# Side-chain changes in an antibody Fv directed at a PemK-like protein

The site on this PemK-like protein posed a mixed chemical problem. Its strands placed nonpolar side chains beside acidic and basic ones, and the flanking helices added further carboxylates. A binder had to cover the nonpolar surface while compensating the polar groups it removed from water.

Target sequence: MIGKIYWVIFKYYDNVKHSMSFKKRPVLIIGEADRKDYVVLPISRVTRKEHLDMRYDFEMQGKDYPALLLKATSYVRTHKQTVVNIGELAECIADFREEYPEAYISVMALVEEFQKELINKAF

Starting Fv: VH: QVQLQQSGPRLVRPSQTLSLTCAISGDSSSPVISYGSWIRQSPSRGLEWLGRTLLQISGFNDYAVSVKSRITVNPDTSRNQFTLQLNSVTPEDTALYYCARFPHDAPSGYFDYWGQGTLVTVSS VL: QSALTQPASVSGSPGQSITISCTGTSSDVAAGRLVTWYQQHPDKAPKVLLYYVNKRASGVSSRFSGSKSGNTASLTISGLQAEDQADYHCSSRAGIEEFVFGGGTKLTVL

Folding the sequences together gives this model.
Amino acid sequence: MIGKIYWVIFKYYDNVKHSMSFKKRPVLIIGEADRKDYVVLPISRVTRKEHLDMRYDFEMQGKDYPALLLKATSYVRTHKQTVVNIGELAECIADFREEYPEAYISVMALVEEFQKELINKAF
Amino acid sequence: QVQLQQSGPRLVRPSQTLSLTCAISGDSSSPVISYGSWIRQSPSRGLEWLGRTLLQISGFNDYAVSVKSRITVNPDTSRNQFTLQLNSVTPEDTALYYCARFPHDAPSGYFDYWGQGTLVTVSS
Amino acid sequence: QSALTQPASVSGSPGQSITISCTGTSSDVAAGRLVTWYQQHPDKAPKVLLYYVNKRASGVSSRFSGSKSGNTASLTISGLQAEDQADYHCSSRAGIEEFVFGGGTKLTVL
């Protein structure tokens, strides 16, 4: 599981429809939080550059990451860790750590740096 | 231990809708979300992936470009089944139709369990 | 027309090694490692041999191996046996949402 990219199915309240809905989002799995719970990093397209975090958004262009089959420039959001349950994982779409081990190390270095900042600010 | 069992008519007239059902049993690896797919085989075109749906949630479909305007694949979660509907068929749609599944825990790209196949003939 | 090109037929004698090619017409084979090989005996559904270019499915003999170079993936069968006589299909992803197949290769064991 760790180092792989999955589609995750998120349930959310749709304010336009006034009902619960679902959306599919890619995530990079970086660890276990509990049995059947995984720590993940969201992968997102960013359509407006002012929404990028210059420090913690790890850029991936499709030409540099062909095994990921990206349709547009995407970012691993290393500062937006979340937990997902195995029942929310729909499909494994790539093994990021296997295909791009140097990039995976770089992503994890940003995660470590963010965690250090988080801990320091919590005191 | 996973088994996929297909059902549906074997003869369909031109311009009508081809409808098939795939029932899934023996999957003890749930509760994970997974896809079900339809693949057909003919002498002239070989194997042809048609489309897929999430089995547990409706509205998440992918369809092959060649059939996208005519195909619908839906889950039936109450019966642990999923269906194929292919509209406006012609004799070119005559083929052996399979349902199939792929594993959740490996990088996707292969179908590890297949139904028995249904030979559907489109003829007047 | 299939997106992936395979030879229509290949043949070999027992004990020999043979190779079946699978060539993409776009970035699908060259761009990724989502290449799968299936074996299909007459009147049977396809059975997966290799996935992710070169990983063997459970219970598949080490006589089956895979490789990829550029836009071409290859299946190699060493120590050819009579039961290897079958059709062989490659597949890949055309983008993350679509699966494509080669035209298939009929292997005859002489």
């Amino acid at each position: 599981m760790i180092g792989k990219i999955y589609w995750v199915i998120f349930k959310y309240y749709d304010n336009v429809k006034h009902s619960m809905s679902f959306k599919k989002r890619p995530v990079l799995i970086i660890g276990e939080a509990d049995r059947k719970d995984y720590v993940v990093l969201p992968i997102s397209r960013v359509t407006r550059k002012e929404h990028l975090d210059m420090r913690y958004d790890f850029e991936m262009q499709g030409k540099d990451y062909p095994a990921l089959l990206l349709k547009a420039t995407s970012y691993v959001r290393t500062h937006k860790q979340t937990v997902v349950n195995i029942g929310e994982l729909a499909e494994c779409i790539a093994d990021f750590r296997e295909e791009y081990p140097e990039a995976y190390i770089s992503v994890m270095a940003l995660v470590e740096e963010f965690q250090k900042e988080l801990i320091n600010k919590a005191f | 231990q996973v088994q996929l069992q297909q059902s549906g008519p074997r003869l369909v007239r031109p311009s009508q809708t081809l409808s098939l059902t795939c029932a899934i049993s023996g999957d003890s690896s749930s509760p994970v979300i997974s896809y079900g797919s339809w693949i057909r085989q003919s002498p002239s075109r070989g194997l042809e992936w048609l489309g897929r749906t999430l089995l547990q949630i409706s509205g998440f479909n992918d369809y092959a470009v060649s059939v996208k305007s005519r195909i619908t694949v839906n889950p039936d979660t109450s019966r642990n089944q999923f269906t194929l509907q292919l509209n406006s068929v012609t004799p070119e749609d005559t083929a052996l139709y399979y349902c199939a599944r792929f594993p959740h825990d490996a990088p996707s790209g292969y179908f590890d369990y297949w139904g028995q196949g249904t030979l559907v003939t489109v003829s007047s | 027309q299939s997106a992936l090109t395979q030879p229509a037929s290949v043949s070999g004698s027992p004990g020999q090694s043979i190779t079946i090619s699978c060539t993409g017409t776009s970035s699908d084979v060259a761009a990724g490692r989502l290449v799968t090989w299936y074996q299909q005996h007459p009147d049977k559904a396809p059975k997966v041999l290799l996935y992710y270019v070169n990983k063997r499915a459970s219970g598949v003999s080490s006589r089956f191996s895979g490789s990829k170079s550029g836009n071409t993936a290859s299946l190699t069968i060493s120590g050819l046996q009579a039961e290897d006589q079958a059709d062989y299909h490659c597949s890949s992803r055309a983008g993350i949402e679509e699966f494509v197949f080669g035209g298939g290769t009929k292997l005859t064991v002489l």

All structures and effects on binding came from computation, not experiment. Numbering is sequential along each chain. Binder residues carry the prefix VH or VL, and unprefixed residues belong to the target. Each variant was built on and compared with the baseline, the best design up to that point.

## VH F60I+F102N

Predicted binding was essentially unchanged by VH F60I+F102N, and the starting Fv remained the baseline. VH F60 had rested against F22, K23 and K24, whereas isoleucine reached only the first two. VH N102 lost the phenylalanine's contact with E91. A new salt bridge from VH D62 to K24 and packing of VH I33 against L89 may have offset these losses.

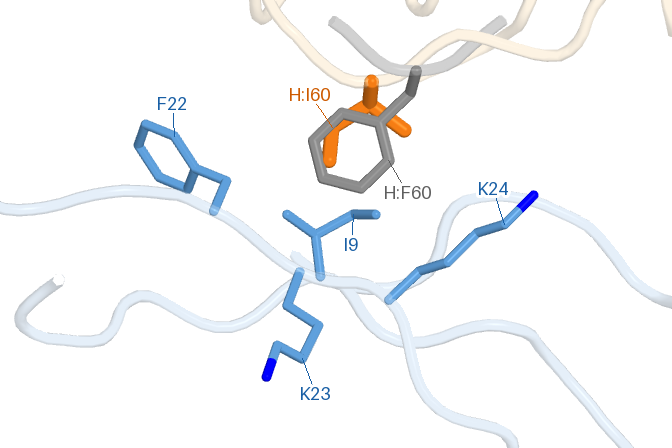
VH F60I beside I9, F22, K23 and K24, with the old side chain gray, the new one orange and target residues blue. In every panel, a dashed line is a polar contact in that particular model; the text counts only contacts that most of the models share.

## VH S108F + VL Y52R

The variant VH S108F + VL Y52R ranked far lower. VH S108 had hydrogen-bonded to E91 and the C92 backbone, and VL Y52 to E99. The variant could not be placed reliably on the target. A phenyl ring may have crowded the close approach to the strand, although the arginine could also have been responsible.

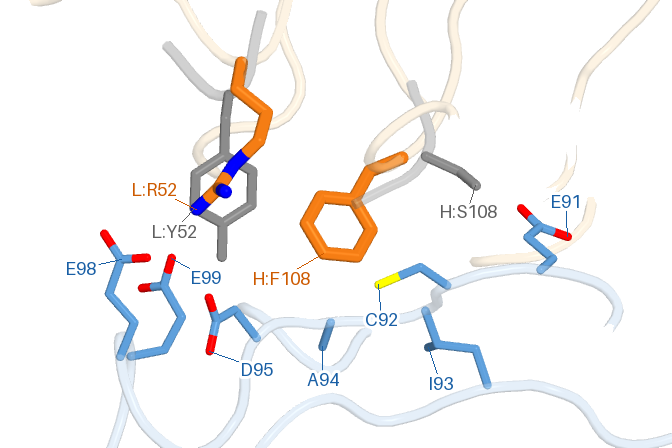
VH S108F + VL Y52R with target residues E91 to D95, E98 and E99.

## VH I33L+H104N

VH I33L+H104N was predicted to stabilize the complex and became the baseline. Leucine kept the isoleucine's contacts with I9, G87, E88 and A90 and added L89. VH H104 had only grazed the target, whereas asparagine hydrogen-bonded to the L89 backbone and lay against A90. A compact amide plausibly suited this exposed backbone, but neither change was tested alone.

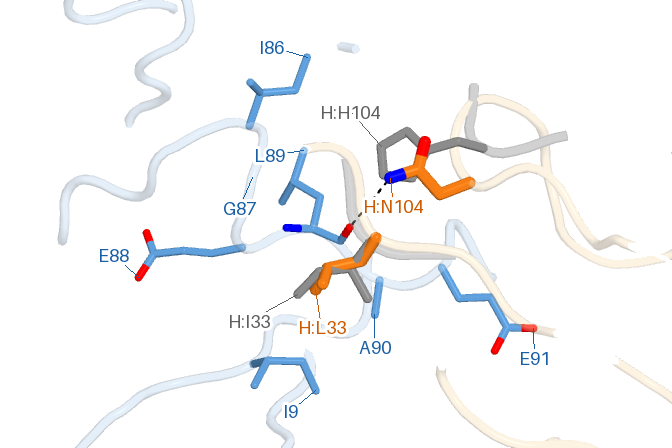
VH I33L+H104N near I9 and the target segment from I86 to E91.

## VH L33M

With VH L33M the predicted effect was about neutral, so leucine stayed. Methionine covered much the same patch, losing G87 but forming a backbone hydrogen bond with L89. Nearby, VH P31 and VH V32 gained packing, while the hydrogen bonds from VH N104 to L89 and VL Y52 to D95 disappeared. The gains and losses apparently cancelled.

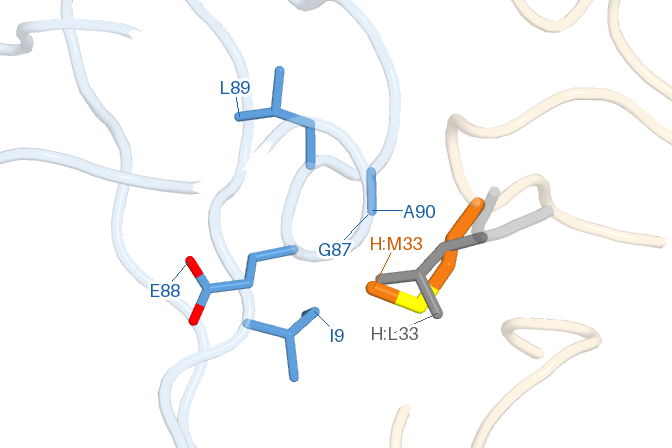
VH L33M among I9, G87, E88, L89 and A90.

## VH A106G+P107G

By the model, VH A106G+P107G was much less likely to bind. VH P107 had sat against C92, which VH A106 only brushed, and no dependable binding geometry emerged without them. Two glycines probably made CDR-H3 too flexible to hold its shape against the strand.

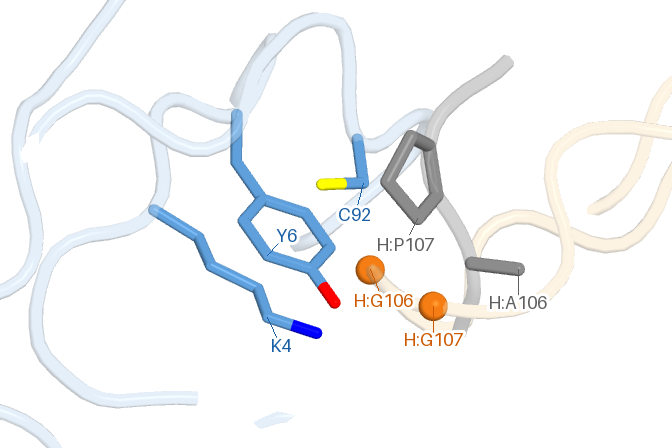
VH A106G+P107G laid onto the baseline pose, beside K4, Y6 and C92.

## VH L54G

The single change VH L54G sharply reduced predicted binding. Leucine had packed against I9, while glycine made no lasting contact. VH L33 also lost E88 and L89, and VH N104 lost its bond to L89, suggesting that this CDR-H2 side chain helped seat the neighbouring loops.

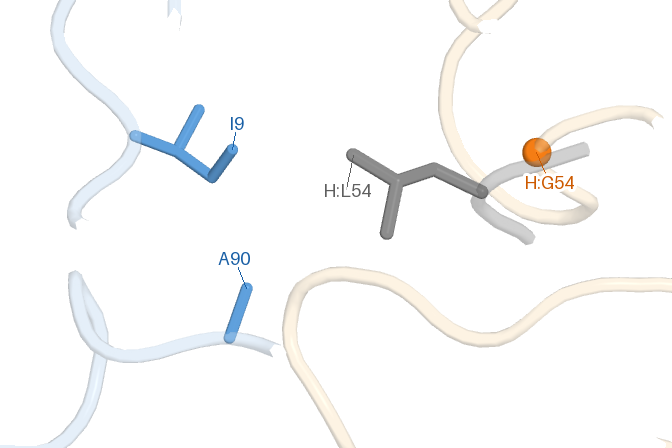
VH L54G with I9 and A90.

## VH F102Q

VH F102Q ranked higher and was carried forward. Phenylalanine had merely leaned on E91, whereas glutamine hydrogen-bonded to it, a natural pairing of amide and carboxylate. VH Y35 also gained contact with E91, and new hydrogen bonds joined VH N104 and VL G32 to the backbones of A90 and P66, respectively. The asparagine tried earlier had made no steady contact, so glutamine's extra methylene may have supplied the necessary reach.

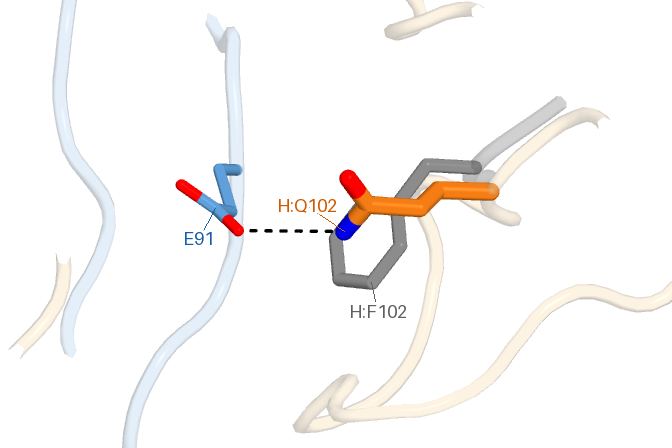
VH F102Q and target residue E91.

## VH L33F + VL L34F

The predicted effect of VH L33F + VL L34F was negative. VH F33 retained most of the leucine's partners but lost G87, while VL F34 added A67 to the existing contact with L69. VH N104 exchanged hydrogen bonds with Y6 and A90 for one with C92. The larger rings may have shifted the loops, but the contacts gave no clear explanation.

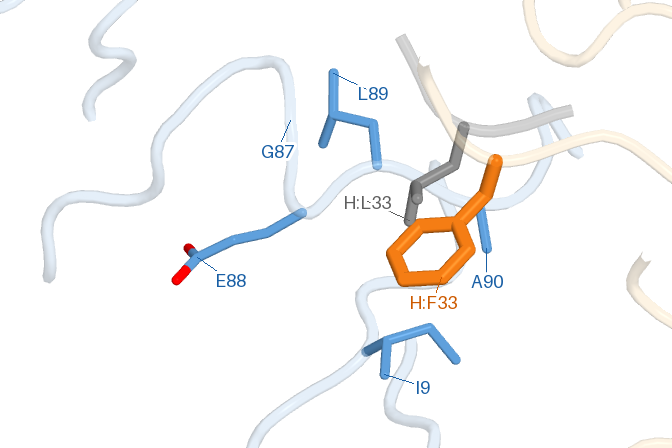
VH L33F beside I9 and target residues G87 to A90.

## VH F60N+P107R

VH F60N+P107R was predicted to destabilize the complex severely. VH F60 had covered I9, F22 and K23, and VH P107 had touched K4, C92 and A94; the variant's placement was uncertain. Asparagine offered little nonpolar surface, and arginine would replace a rigid ring with a positive charge near K4. Either could have been costly.

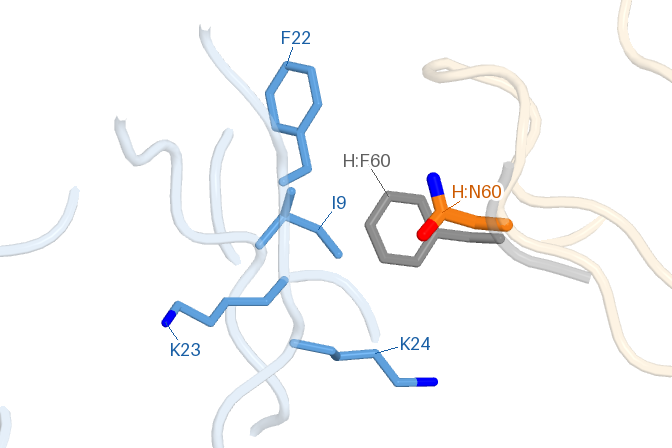
VH F60N superimposed on the baseline pose, with I9, F22, K23 and K24.

## VH R52W + VL R33Y

Predicted binding was greatly reduced for VH R52W + VL R33Y. Tryptophan still touched E91 but could not reproduce the salt bridge of VH R52. Tyrosine lay against P66, giving up the contact of VL R33 with A67 and its salt bridge to E99. Losing these ion pairs seemingly outweighed any relief of repulsion between VH R52 and K24.

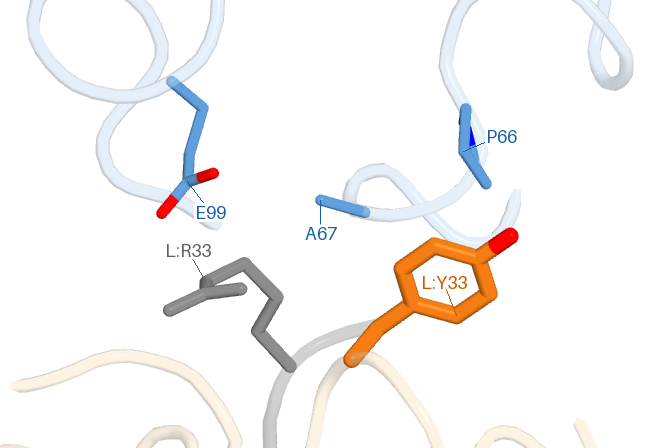
VL R33Y with P66, A67 and E99.

## VH L54Y+I57E

VH L54Y+I57E ranked far below the baseline. Both original side chains had contacted I9, with VH I57 also reaching F22, and the variant found no convincing orientation. This nonpolar patch probably accommodated a carboxylate, a bulky phenol or both poorly.

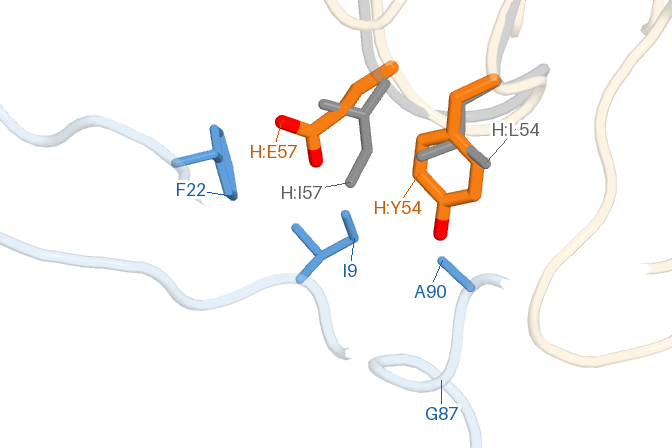
VH L54Y+I57E laid onto the baseline pose, near I9, F22, G87 and A90.

## VH I57D+A106P

The model judged VH I57D+A106P far less likely to bind. No reliable complex was obtained, but aspartate would again have put a charge where isoleucine had met I9 and F22. VH A106 had scarcely touched Y6 and C92, so any penalty from proline more likely arose from loop geometry.

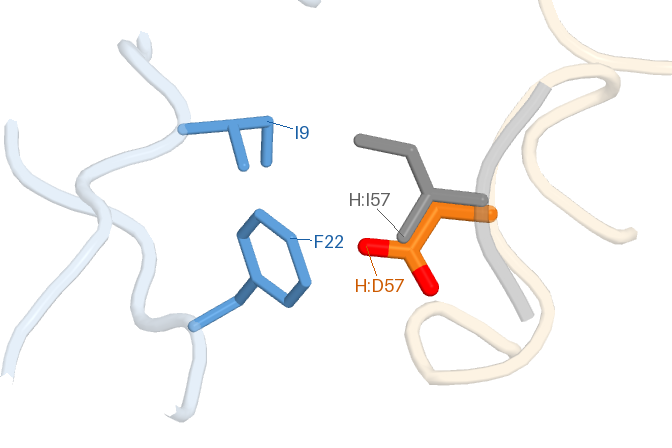
VH I57D superimposed on the baseline pose, beside I9 and F22.

## VH F60L+A106L

VH F60L+A106L reduced predicted binding. VH L60 kept the ring's contacts with I9 and F22 but lost K23, and VH L106, despite its size, still only skimmed C92. VH L33 also lost G87 and E88. New packing by VH P31 and VH V32 apparently did not compensate.

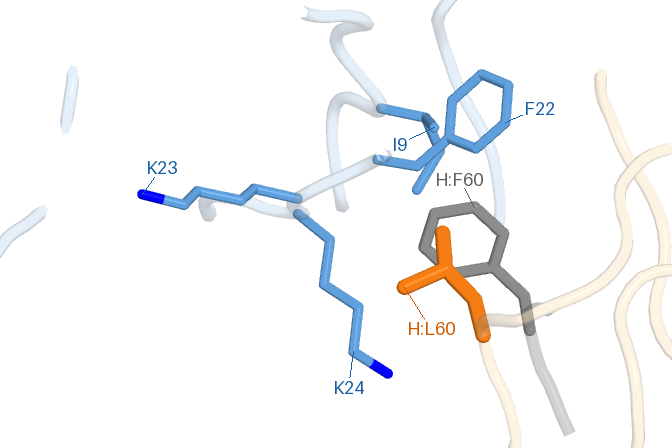
VH F60L with I9, F22, K23 and K24.

## VH S108G + VL L34S

Predicted binding improved with VH S108G + VL L34S, and both changes were kept. The backbone hydrogen bond at VH position 108 moved from C92 to I93, while VH N104 paired with C92 in place of Y6 and A90. VL S34 gave up the leucine's contact with L69, which VL R93 now touched. Glycine may have let CDR-H3 align better with the strand, although its contribution was not isolated.

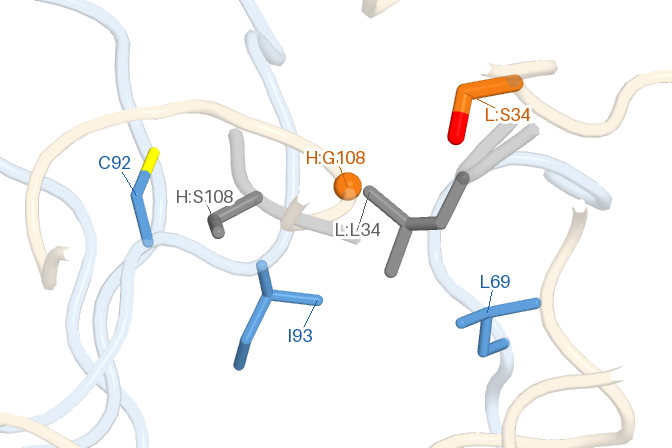
VH S108G + VL L34S near L69, C92 and I93.

## The resulting design and the demands of the site

The best design combined VH I33L+F102Q+H104N+S108G with VL L34S and ranked far above the starting Fv, with a confidently predicted interface.

Final Fv: VH: QVQLQQSGPRLVRPSQTLSLTCAISGDSSSPVLSYGSWIRQSPSRGLEWLGRTLLQISGFNDYAVSVKSRITVNPDTSRNQFTLQLNSVTPEDTALYYCARQPNDAPGGYFDYWGQGTLVTVSS VL: QSALTQPASVSGSPGQSITISCTGTSSDVAAGRSVTWYQQHPDKAPKVLLYYVNKRASGVSSRFSGSKSGNTASLTISGLQAEDQADYHCSSRAGIEEFVFGGGTKLTVL

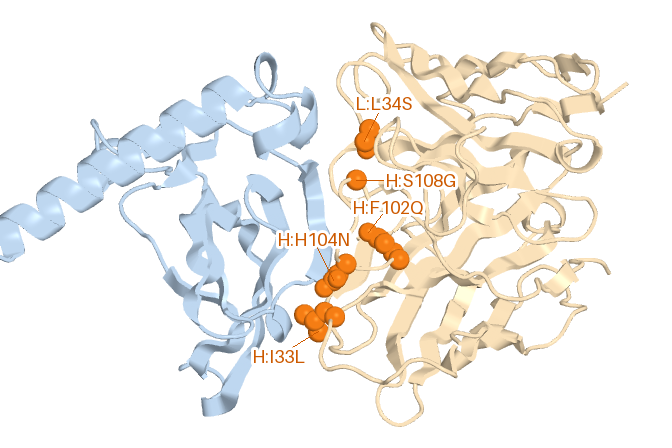
The whole final complex, with the target pale blue, the binder pale orange and side chains that differ from the start as orange spheres.

The predictions favored nonpolar cover around I9 and F22, supplied by VH L54, VH I57 and VH F60, with leucine or methionine at VH position 33 extending it to L89 and A90. Beside this patch they favored polar partners for E91: salt bridges from VH R52 and VL R93, and a hydrogen bond from VH Q102. Along the target backbone from L89 to I93, the preferred CDR-H3 combined a small amide at VH position 104, proline at 107 and glycine at 108. VL Y52, VL K55 and VL E97 met E99, E98 and K71, respectively, although their individual importance was untested.

The clearest change to avoid was removal of the VH L54 side chain. On the weaker evidence of paired changes, the predictions also disfavored acids at VH position 57, replacement of VH P107, a large ring at VH position 108, and aromatic residues in place of VH R52 and VL R33.